# Minibinder mutations against a Pseudonocardiaceae guanylate cyclase domain-containing protein

Target: MTSGPLPEAVRLSGHSDLLVETEDERLLLNTAHCTIIAADIEGFGQHHRNNANQVRLRHGMYEAMRASFDAAGIPWSECRREDRGDGVLVLASADVRKRLFADHLPDALVEALSSHNRLHPPRERIRLRLALHAGEVNFDLHGVTGSAINHTFRLLDSDVLKTALGSSSAALAIISSAWFFDDVIRHNELSRAKTYRQVEAVNKETQTQAWIRLLRPPVVRHLRPRDTRSA

Starting binder: DQTQEELYERAQRYFRSFDRHLRENPVRSPRAKLHKRQLRVLRRIILALFEAGDTPEINDKIDFLLFFYRVILHQFKNAD

This is the structural model for those sequences.
């Protein structure tokens, strides 16, 4: 019983006289496996989007993410969400089955984005890039780090993903790491693995294989705005 | 965003889940021992933050650490 609670650094409590463990031990204590989802709004800061547009874009992104997670059975409220201004980083526990991020989430997200976009002017319409990965995450009170996080953002920021979305009519472009595709998507019939295409994701100093899927909104007949009628 | 009361209820749920698992399962592997130690450290820090105050900044740190508590709790339950 006496071996468990040996002296340790408790920096958050302000007790600076506690012993700090070695860097290797501290790294082990602050590392955990997460599913990693990162999203960015295409063209968020472009000149035609004023501050009010950006507020509504951000609100719309968060509501679309929440609604799609709910529809997919993913507990949004117990995921860790880190705002990035023009996007969000979402971390999920491995107790949430990874397949849920590939099975129904993509379709639910494009539906939520389409619902937002039908109700908003062009400057407030969302086209989203989304990256999927999983791995060990290091954490402290300043945030999260690690190669799995870095890899996810390299995929999200890759030219191939940006070009794929930018040259299409899709509302959602997903890039999956090779690991996530091979272990979660490829052999899962509900994930629609055949809708992904293999690409080389290139960023500054790295080139890696990944998988991209584009999701277009359903064909929507033009709706007349009834609430804007002059009376 | 969760109130500090909601965060406290969430924390107590996770702490009870850890305590229950520990009572029902011997800790055997080095990985399980590591996770047990991680969870004990995280609990101490989380409780200290609850005592530090009820501000948006403190509540965000509590939420952040509770997420990782949940992640590591899952790993702990599956380590043996």
């Amino acid at each position: 019983m006496t071996s468990g609670p040996l002296p340790e650094a408790v920096r958050l409590s302000g007790h600076s006289d506690l012993l700090v463990e070695t860097e290797d031990e501290r790294l082990l204590l602050n590392t955990a496996h997460c599913t990693i989802i990162a999203a960015d709004i295409e063209g968020f800061g472009q000149h035609h989007r004023n501050n009010a547009n950006q507020v509504r874009l951000r609100h719309g992104m968060y509501e679309a993410m929440r609604a799609s997670f709910d529809a997919a059975g993913i507990p949004w409220s117990e995921c860790r969400r880190e705002d990035r201004g023009d996007g969000v980083l979402v971390l999920a526990s491995a107790d949430v089955r990874k397949r849920l991020f590939a099975d129904h989430l993509p379709d639910a997200l494009v539906e939520a984005l389409s619902s937002h976009n039908r109700l908003h002017p062009p400057r407030e319409r969302i086209r989203l890039r989304l990256a999927l990965h999983a791995g060990e995450v290091n954490f402290d009170l300043h945030g999260v780090t690690g190669s799995a996080i870095n890899h996810t953002f390299r995929l999200l920021d890759s030219d191939v993903l940006k070009t794929a979305l930018g040259s299409s009519s899709a509302a959602l472009a997903i890039i999956s790491s090779a690991w996530f595709f091979d272990d979660v998507i490829r052999h899962n019939e509900l994930s629609r693995a055949k809708t992904y295409r293999q690409v080389e994701a290139v960023n500054k100093e790295t080139q890696t294989q990944a998988w991209i899927r584009l999701l277009r909104p359903p064909v929507v007949r033009h709706l007349r705005p009834r609430d804007t009628r002059s009376a | 965003d969760q109130t500090q009361e909601e965060l406290y209820e969430r924390a107590q749920r996770y702490f009870r889940s850890f305590d229950r698992h520990l009572r029902e399962n011997p800790v055997r592997s080095p990985r399980a021992k590591l996770h047990k130690r991680q969870l004990r450290v995280l609990r101490r820090i989380i409780l200290a933050l609850f005592e530090a105050g009820d501000t948006p900044e403190i509540n965000d740190k509590i939420d952040f650490l509770l997420f990782f508590y949940r992640v590591i709790l899952h790993q702990f339950k599956n380590a043996d």

All structures and effects here are computed predictions, and none has been confirmed by experiment.

Mutant 1. E5A with R13K, both in the binder's first helix, is predicted to strengthen binding. Position 5 has no steady target contact before or after. K13 drops the salt bridge R13 made with target E78, and binder Y14 loses its hydrogen bond to that residue. Meanwhile, L42, I45 and A48 in helix 2 settle against target F139, G14 and V10. This packing may outweigh the polar losses, though neither mutation can be credited alone. The mutant becomes the baseline.

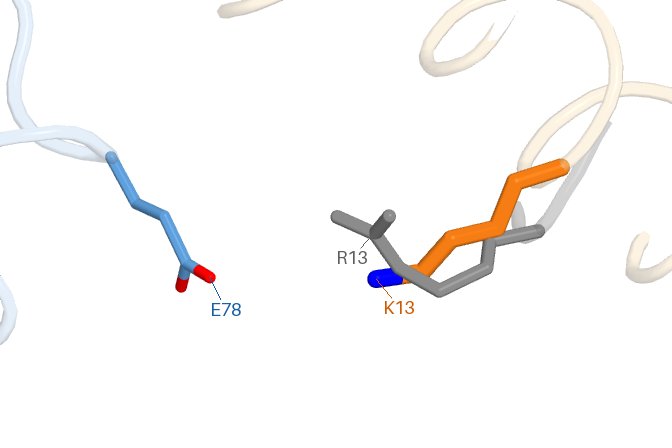
R13K beside target E78, with the old side chain in gray, the new one in orange and target residues in blue. Each close-up shows one of several predicted models, with close polar atoms joined by dashes; the text goes by what most predictions agree on, which may be fewer bonds.

Mutant 2. L42I in helix 2 and F64I in helix 3 are predicted to weaken binding. F64 lies against target R80, F139, D140, G143 and V144, whereas I64 reaches only R80 and L141. I42 also retains little of leucine's contact with target F139. A branched aliphatic side chain probably cannot cover the surface that the flat ring does. The baseline stands.

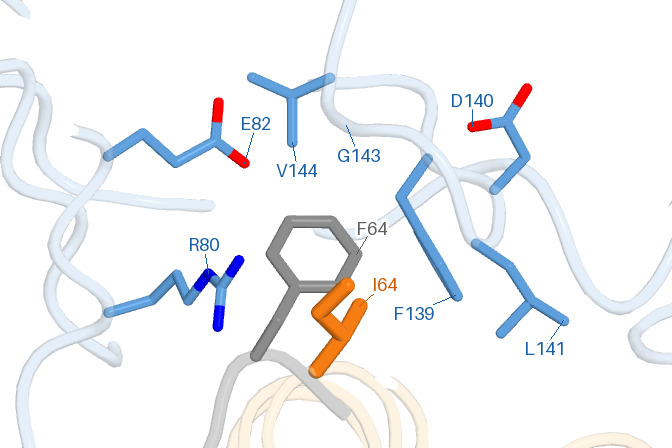
F64I among target R80, F139, D140, L141, G143 and V144.

Mutant 3. For Q38H in helix 2 and K61E in helix 3, the predicted effect is neutral. H38 still rests on target L29 but lacks glutamine's hydrogen bonds to the backbone of L28, L29 and T31. Position 61 is marginal with either charge. The binder shifts, giving up helix 2 packing while its R10 and K13 engage target S77 and E78, which may balance the loss. Neither mutation is kept.

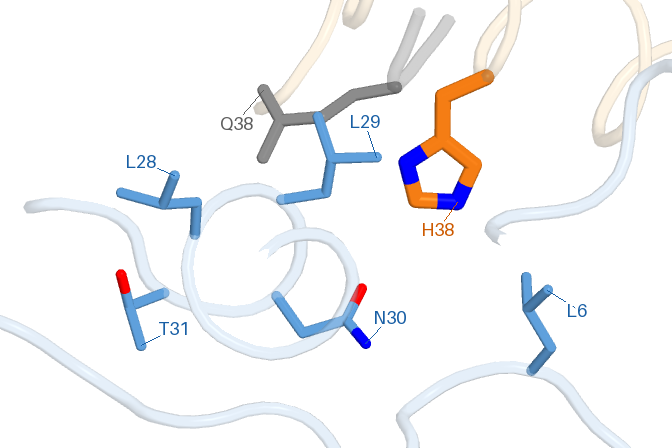
Q38H beside target L28, L29, N30 and T31.

Mutant 4. D60G and L65R, both in helix 3, are predicted to weaken binding sharply. No reliable bound arrangement emerges. In the baseline, D60 forms a salt bridge and a backbone hydrogen bond with target R80, and L65 packs against target L141. Glycine removes the charge and tends to destabilize helices, while arginine brings a charge to a hydrophobic contact. Either could be responsible, and both are dropped.

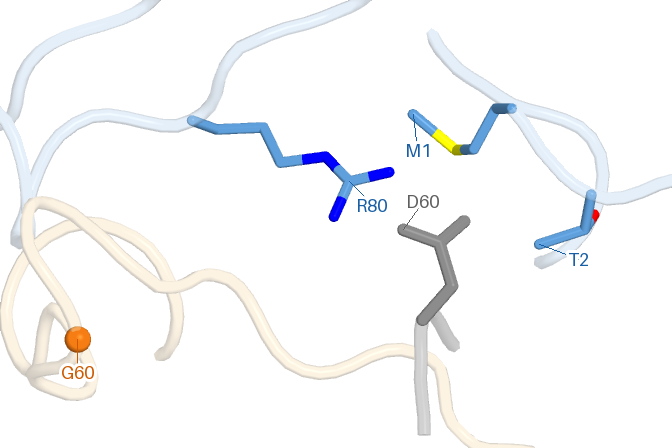
D60G near target R80, with the mutant laid onto the baseline's pose.

Mutant 5. The predicted effect of R44A in helix 2 and Q75S in helix 3 is negative. Alanine gives up the salt bridge to target D17, and serine, shorter than glutamine, loses the hydrogen bond to the backbone of target H33. Binder I45 and A52 also come away from target G14 and P7. Losing polar links on separate helices may loosen the fit. The baseline is unchanged.

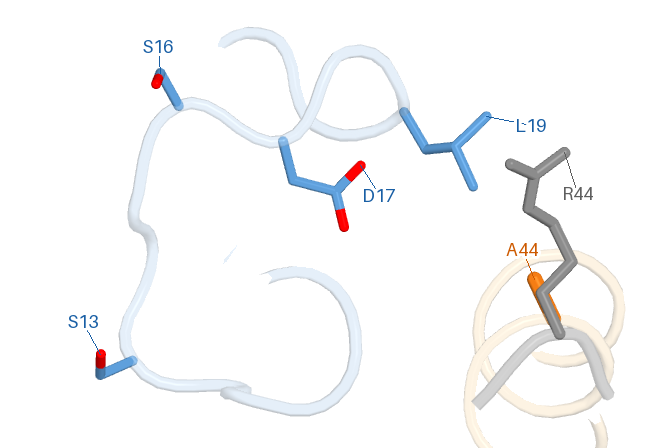
R44A near target S13, S16, D17 and L19.

Mutant 6. L65I with R70N, in helix 3, is predicted to weaken binding. I65 preserves the contact with target L141. R70 forms salt bridges with target E78 and D95, but the short, neutral N70 holds neither, and some helix 2 packing disappears too. The larger contact change is at position 70, although the pair does not isolate it. Both mutations are discarded.

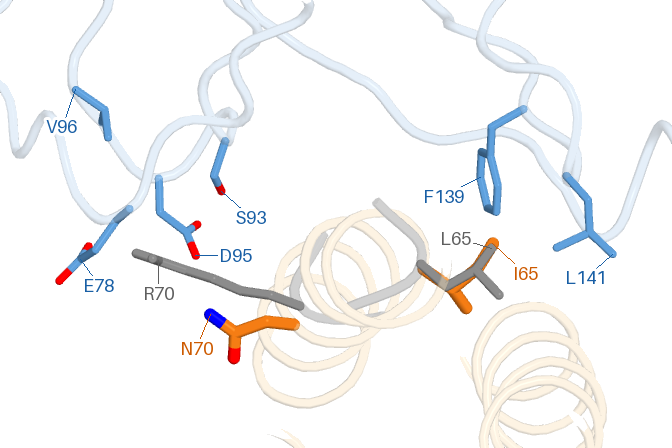
R70N and L65I with target E78, D95, F139 and L141.

Mutant 7. F68R and I72A in helix 3 have a strongly negative predicted effect. The binder no longer finds a dependable position on the target. F68 normally covers target A32, V137, F139 and V144, with I72 alongside on A32 and F139. This nonpolar patch seems a poor home for arginine, and alanine would leave part of it uncovered. The baseline stays.

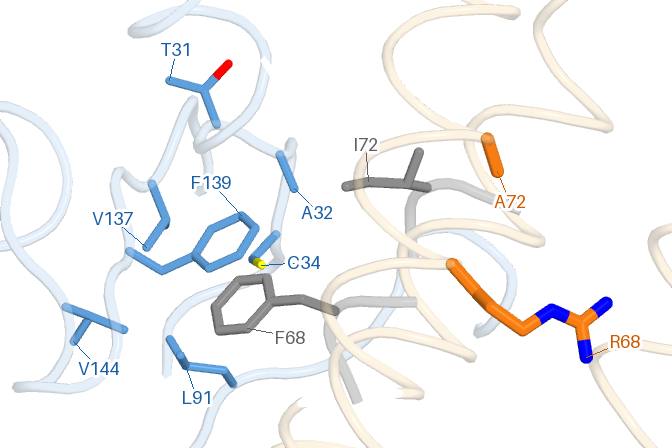
F68R and I72A overlaid on the baseline's pose, near target A32, V137, F139 and V144.

Mutant 8. Combining D60S and R70Y in helix 3 is predicted to weaken binding greatly. The modelled complex is too uncertain to give new contacts. The mutations remove the charges that pair with target R80 and with target E78 and D95, and tyrosine adds a rigid, bulky ring. Lost charge pairing, poor fit or both could explain the result. Neither is carried forward.

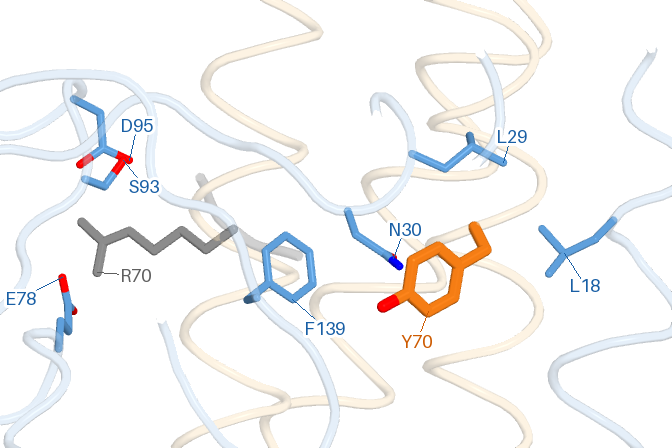
R70Y placed on the baseline's pose, near target E78, S93 and D95.

Mutant 9. F64Y with L65N, in helix 3, leaves predicted binding about the same. Y64 stays against target R80 and G143 and adds hydrogen bonds to the backbone of D140 and G143. N65 lets go of target L141. Helix 2 loses some packing as binder R10 and K13 pick up target S77 and E78. Compared with mutant 2, this suggests that position 64 prefers an aromatic ring. The baseline is retained.

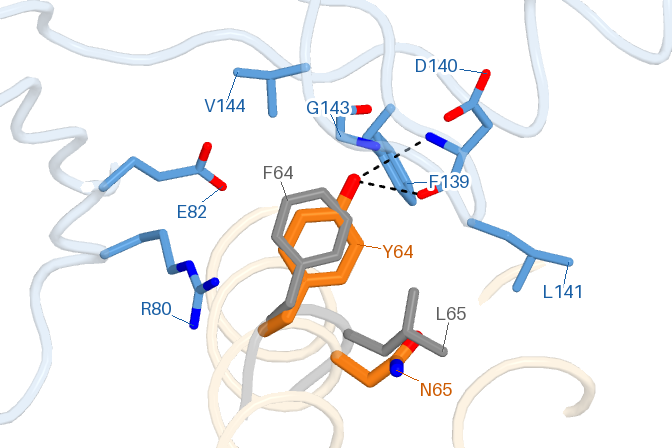
F64Y and L65N beside target R80, D140, L141 and G143.

Mutant 10. Q38Y in helix 2 and F67K in helix 3 are predicted to weaken binding severely, leaving no credible docked structure. F67 sits among target C34, C79, R80, L91 and A92, where lysine would put a positive charge in largely nonpolar surroundings next to an arginine. Tyrosine is also unlikely to reproduce Q38's hydrogen bonds to the target backbone. Since mutant 3 tolerates losing those, F67K is the likelier cause. Both are rejected.

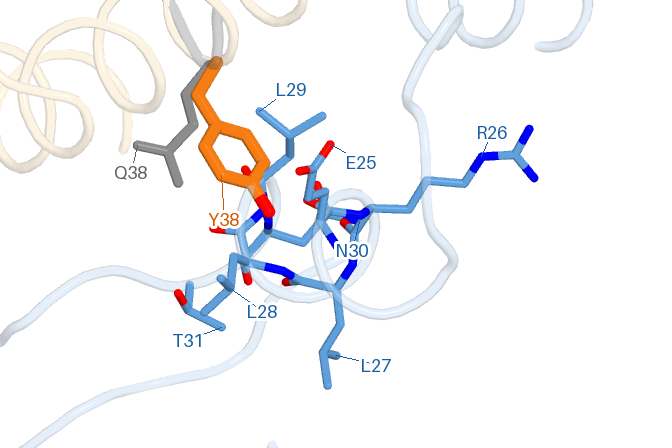
Q38Y superimposed on the baseline's pose, beside target L28, L29 and T31.

Mutant 11. R44Q and I45V, neighbors in helix 2, make little predicted difference. Q44 loses the salt bridge to target D17, and the smaller V45 leaves target G14 and only grazes V10. These contacts appear dispensable in this pose. The baseline carries on.

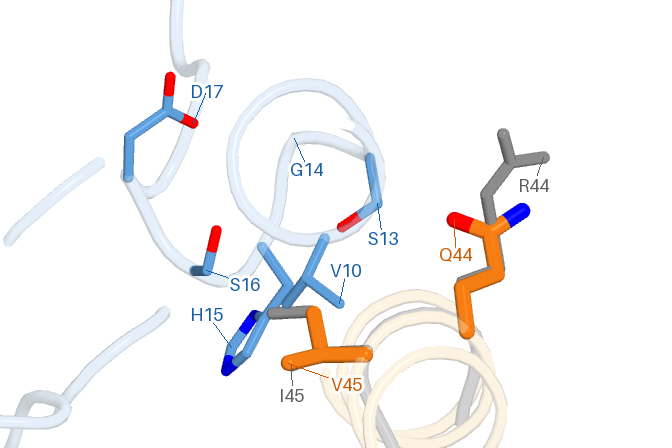
I45V and R44Q near target V10, G14 and D17.

Mutant 12. With R44A in helix 2 and D60E in helix 3, the predicted effect is again neutral. E60 keeps the salt bridge to target R80, though not the backbone hydrogen bond, so the charge may matter more than the chain length. A44 loses target D17 and helix 2 sheds some packing, while binder K61 gains contact with target L141. Tolerance of R44A here points toward Q75S, or the combination, as the problem in mutant 5. Nothing is adopted.

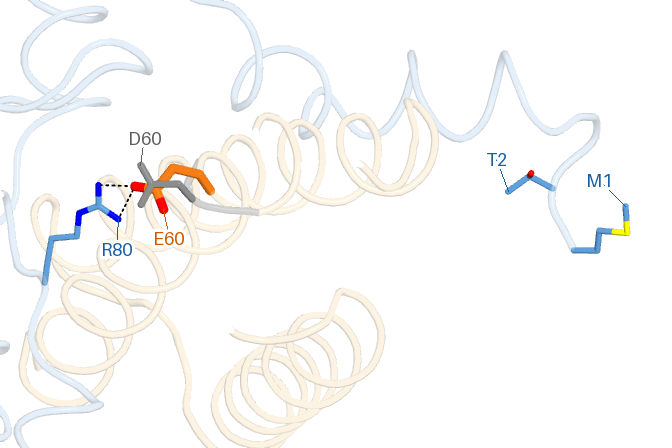
D60E beside target R80.

Mutant 13. A large negative effect is predicted for F64G with R70Y in helix 3. No trustworthy complex forms. Glycine strips away the ring that lies between target R80 and F139, and tyrosine removes the salt bridges to target E78 and D95. R70Y also appears in mutant 8, but each time its partner could be damaging alone. The baseline holds.

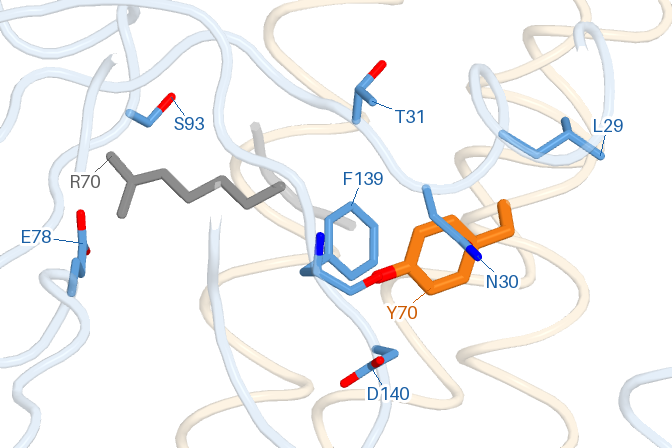
R70Y laid onto the baseline's pose, near target E78, S93 and F139.

Mutant 14. K61M and F67Y in helix 3 are predicted to strengthen binding. Y67 keeps most of phenylalanine's packing, trades target C34 for S93 and F139, and hydrogen-bonds to the backbone of L91, A92 and S93. The site seems to suit a ring with a polar tip. M61 packs against target S13 and H15, where lysine only brushed L141. The pose shifts, so binder R10 and K13 engage target S77 and E78, R10 nears the like-charged target R81, and binder Q38 releases target L28 and L29. This mutant is the new baseline.

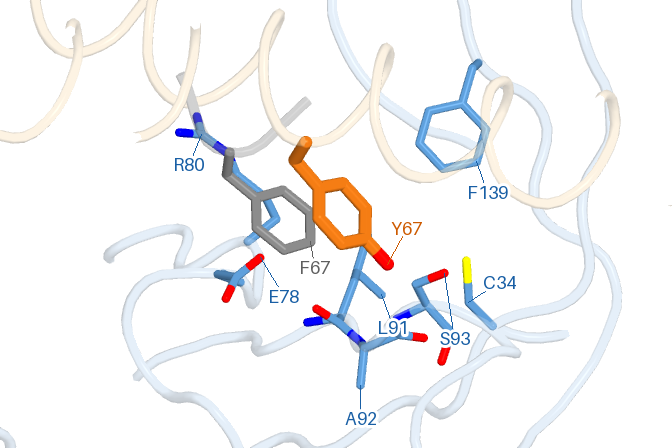
F67Y among target C34, R80, L91, A92, S93 and F139.

Mutant 15. For M61K with R70L in helix 3, the predicted effect is positive. The restored K61 leaves target S13 and H15 and hydrogen-bonds to the backbone of L141, while binder A48 gains packing on target L18. L70 gives up the salt bridges to target E78 and D95 and only skims E78. The contacts do not clearly explain the gain, but neither M61 nor R70 is needed in this pose. The mutant takes over as the baseline.

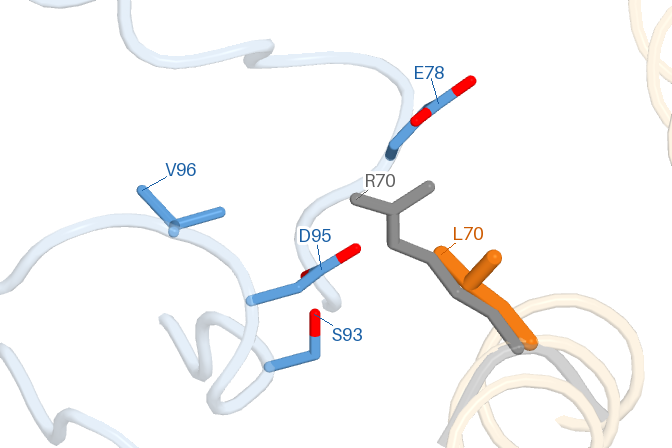
R70L near target E78, S93, D95 and V96.

Mutant 16. Y67F and F68R in helix 3 are predicted to weaken binding drastically, and the binder's placement becomes unreliable. Y67F removes the hydroxyl that likely bonds to the backbone of target S93. F68R replaces a ring that now lies on target L28, N30, F139 and D140. Because earlier baselines dock with F67, and mutant 7 also carries F68R, arginine is the stronger suspect. The baseline remains.

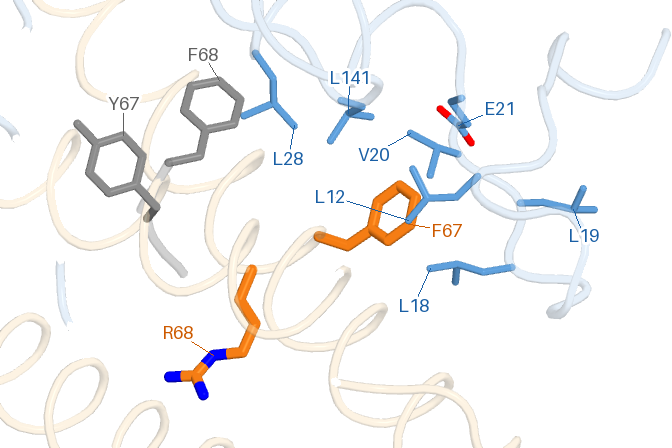
Y67F and F68R overlaid on the baseline's pose, with target L18, V20, L28 and L141.

Mutant 17. I72T with Q75S, in helix 3, has no clear predicted effect. T72 turns packing on target N30 into a hydrogen bond. S75 keeps glutamine's bond to N30 but loses the one to the backbone of target T31, and small gains and losses occur elsewhere. Unlike in mutant 5, serine has a partner here, which may be why it is tolerated. The mutations are not kept.

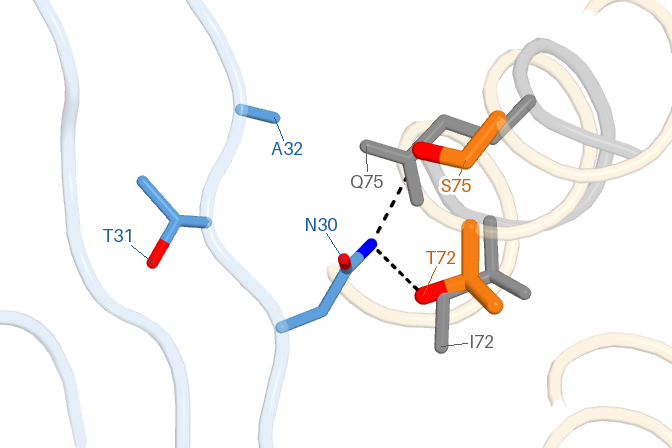
Q75S and I72T beside target N30, T31 and A32.

Mutant 18. I45V in helix 2 and F64D in helix 3 are predicted to weaken binding heavily. No convincing bound pose remains. I45 now packs on target V20 and L141, and F64 on target R80, F139, G143 and V144. Aspartate would replace a broad nonpolar surface with a small charged group. That is the more plausible cause, since mutant 11 tolerates I45V, albeit in a different pose. Neither mutation is adopted.

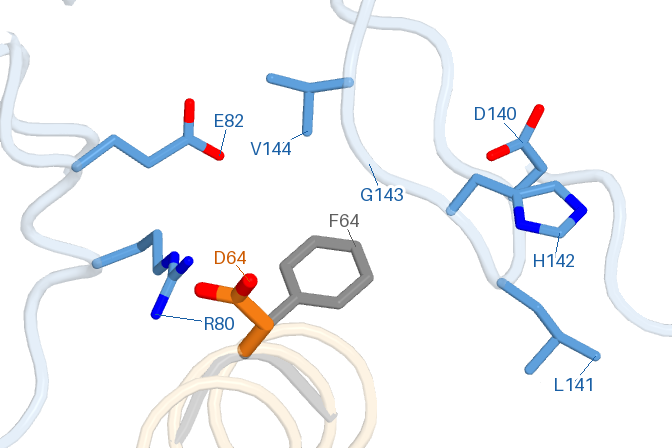
F64D placed on the baseline's pose, near target R80, D140, G143 and V144.

The best design overall is mutant 15, which carries E5A, R13K, F67Y and R70L and is predicted to bind much more strongly than the starting binder.

Final binder: DQTQAELYERAQKYFRSFDRHLRENPVRSPRAKLHKRQLRVLRRIILALFEAGDTPEINDKIDFLLYFYLVILHQFKNAD

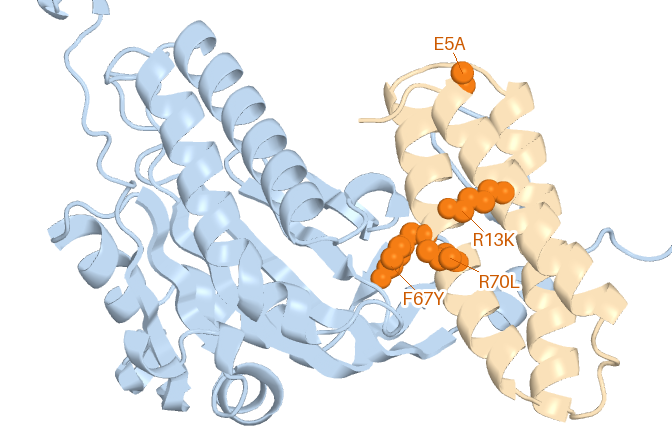
The final complex, with the target in pale blue, the binder in pale orange and the side chains that differ from the start as orange spheres.

The predictions favor an aromatic cluster on binder helix 3 around target F139: phenylalanine or tyrosine at 64, tyrosine at 67 to reach the backbone of target S93, and phenylalanine at 68. Beside it, they favor an acidic residue at 60 which, with binder D63, pairs with target R80. In the final pose, binder V41, L42, I45, A48 and L49 add nonpolar packing along the target's L12 to L28 stretch, and binder K13 pairs with target E78.

Binder positions 44 and 61 are permissive, and 72 and 75 together accept small polar residues that can reach target N30. Position 70 accepts leucine in the final pose, while mutants with asparagine or tyrosine there fare worse in the earlier one. Although mutations are only tested in pairs, the predictions consistently disfavor charged residues at 64, 67 or 68, loss of the ring at 64, and loss of the acid at 60.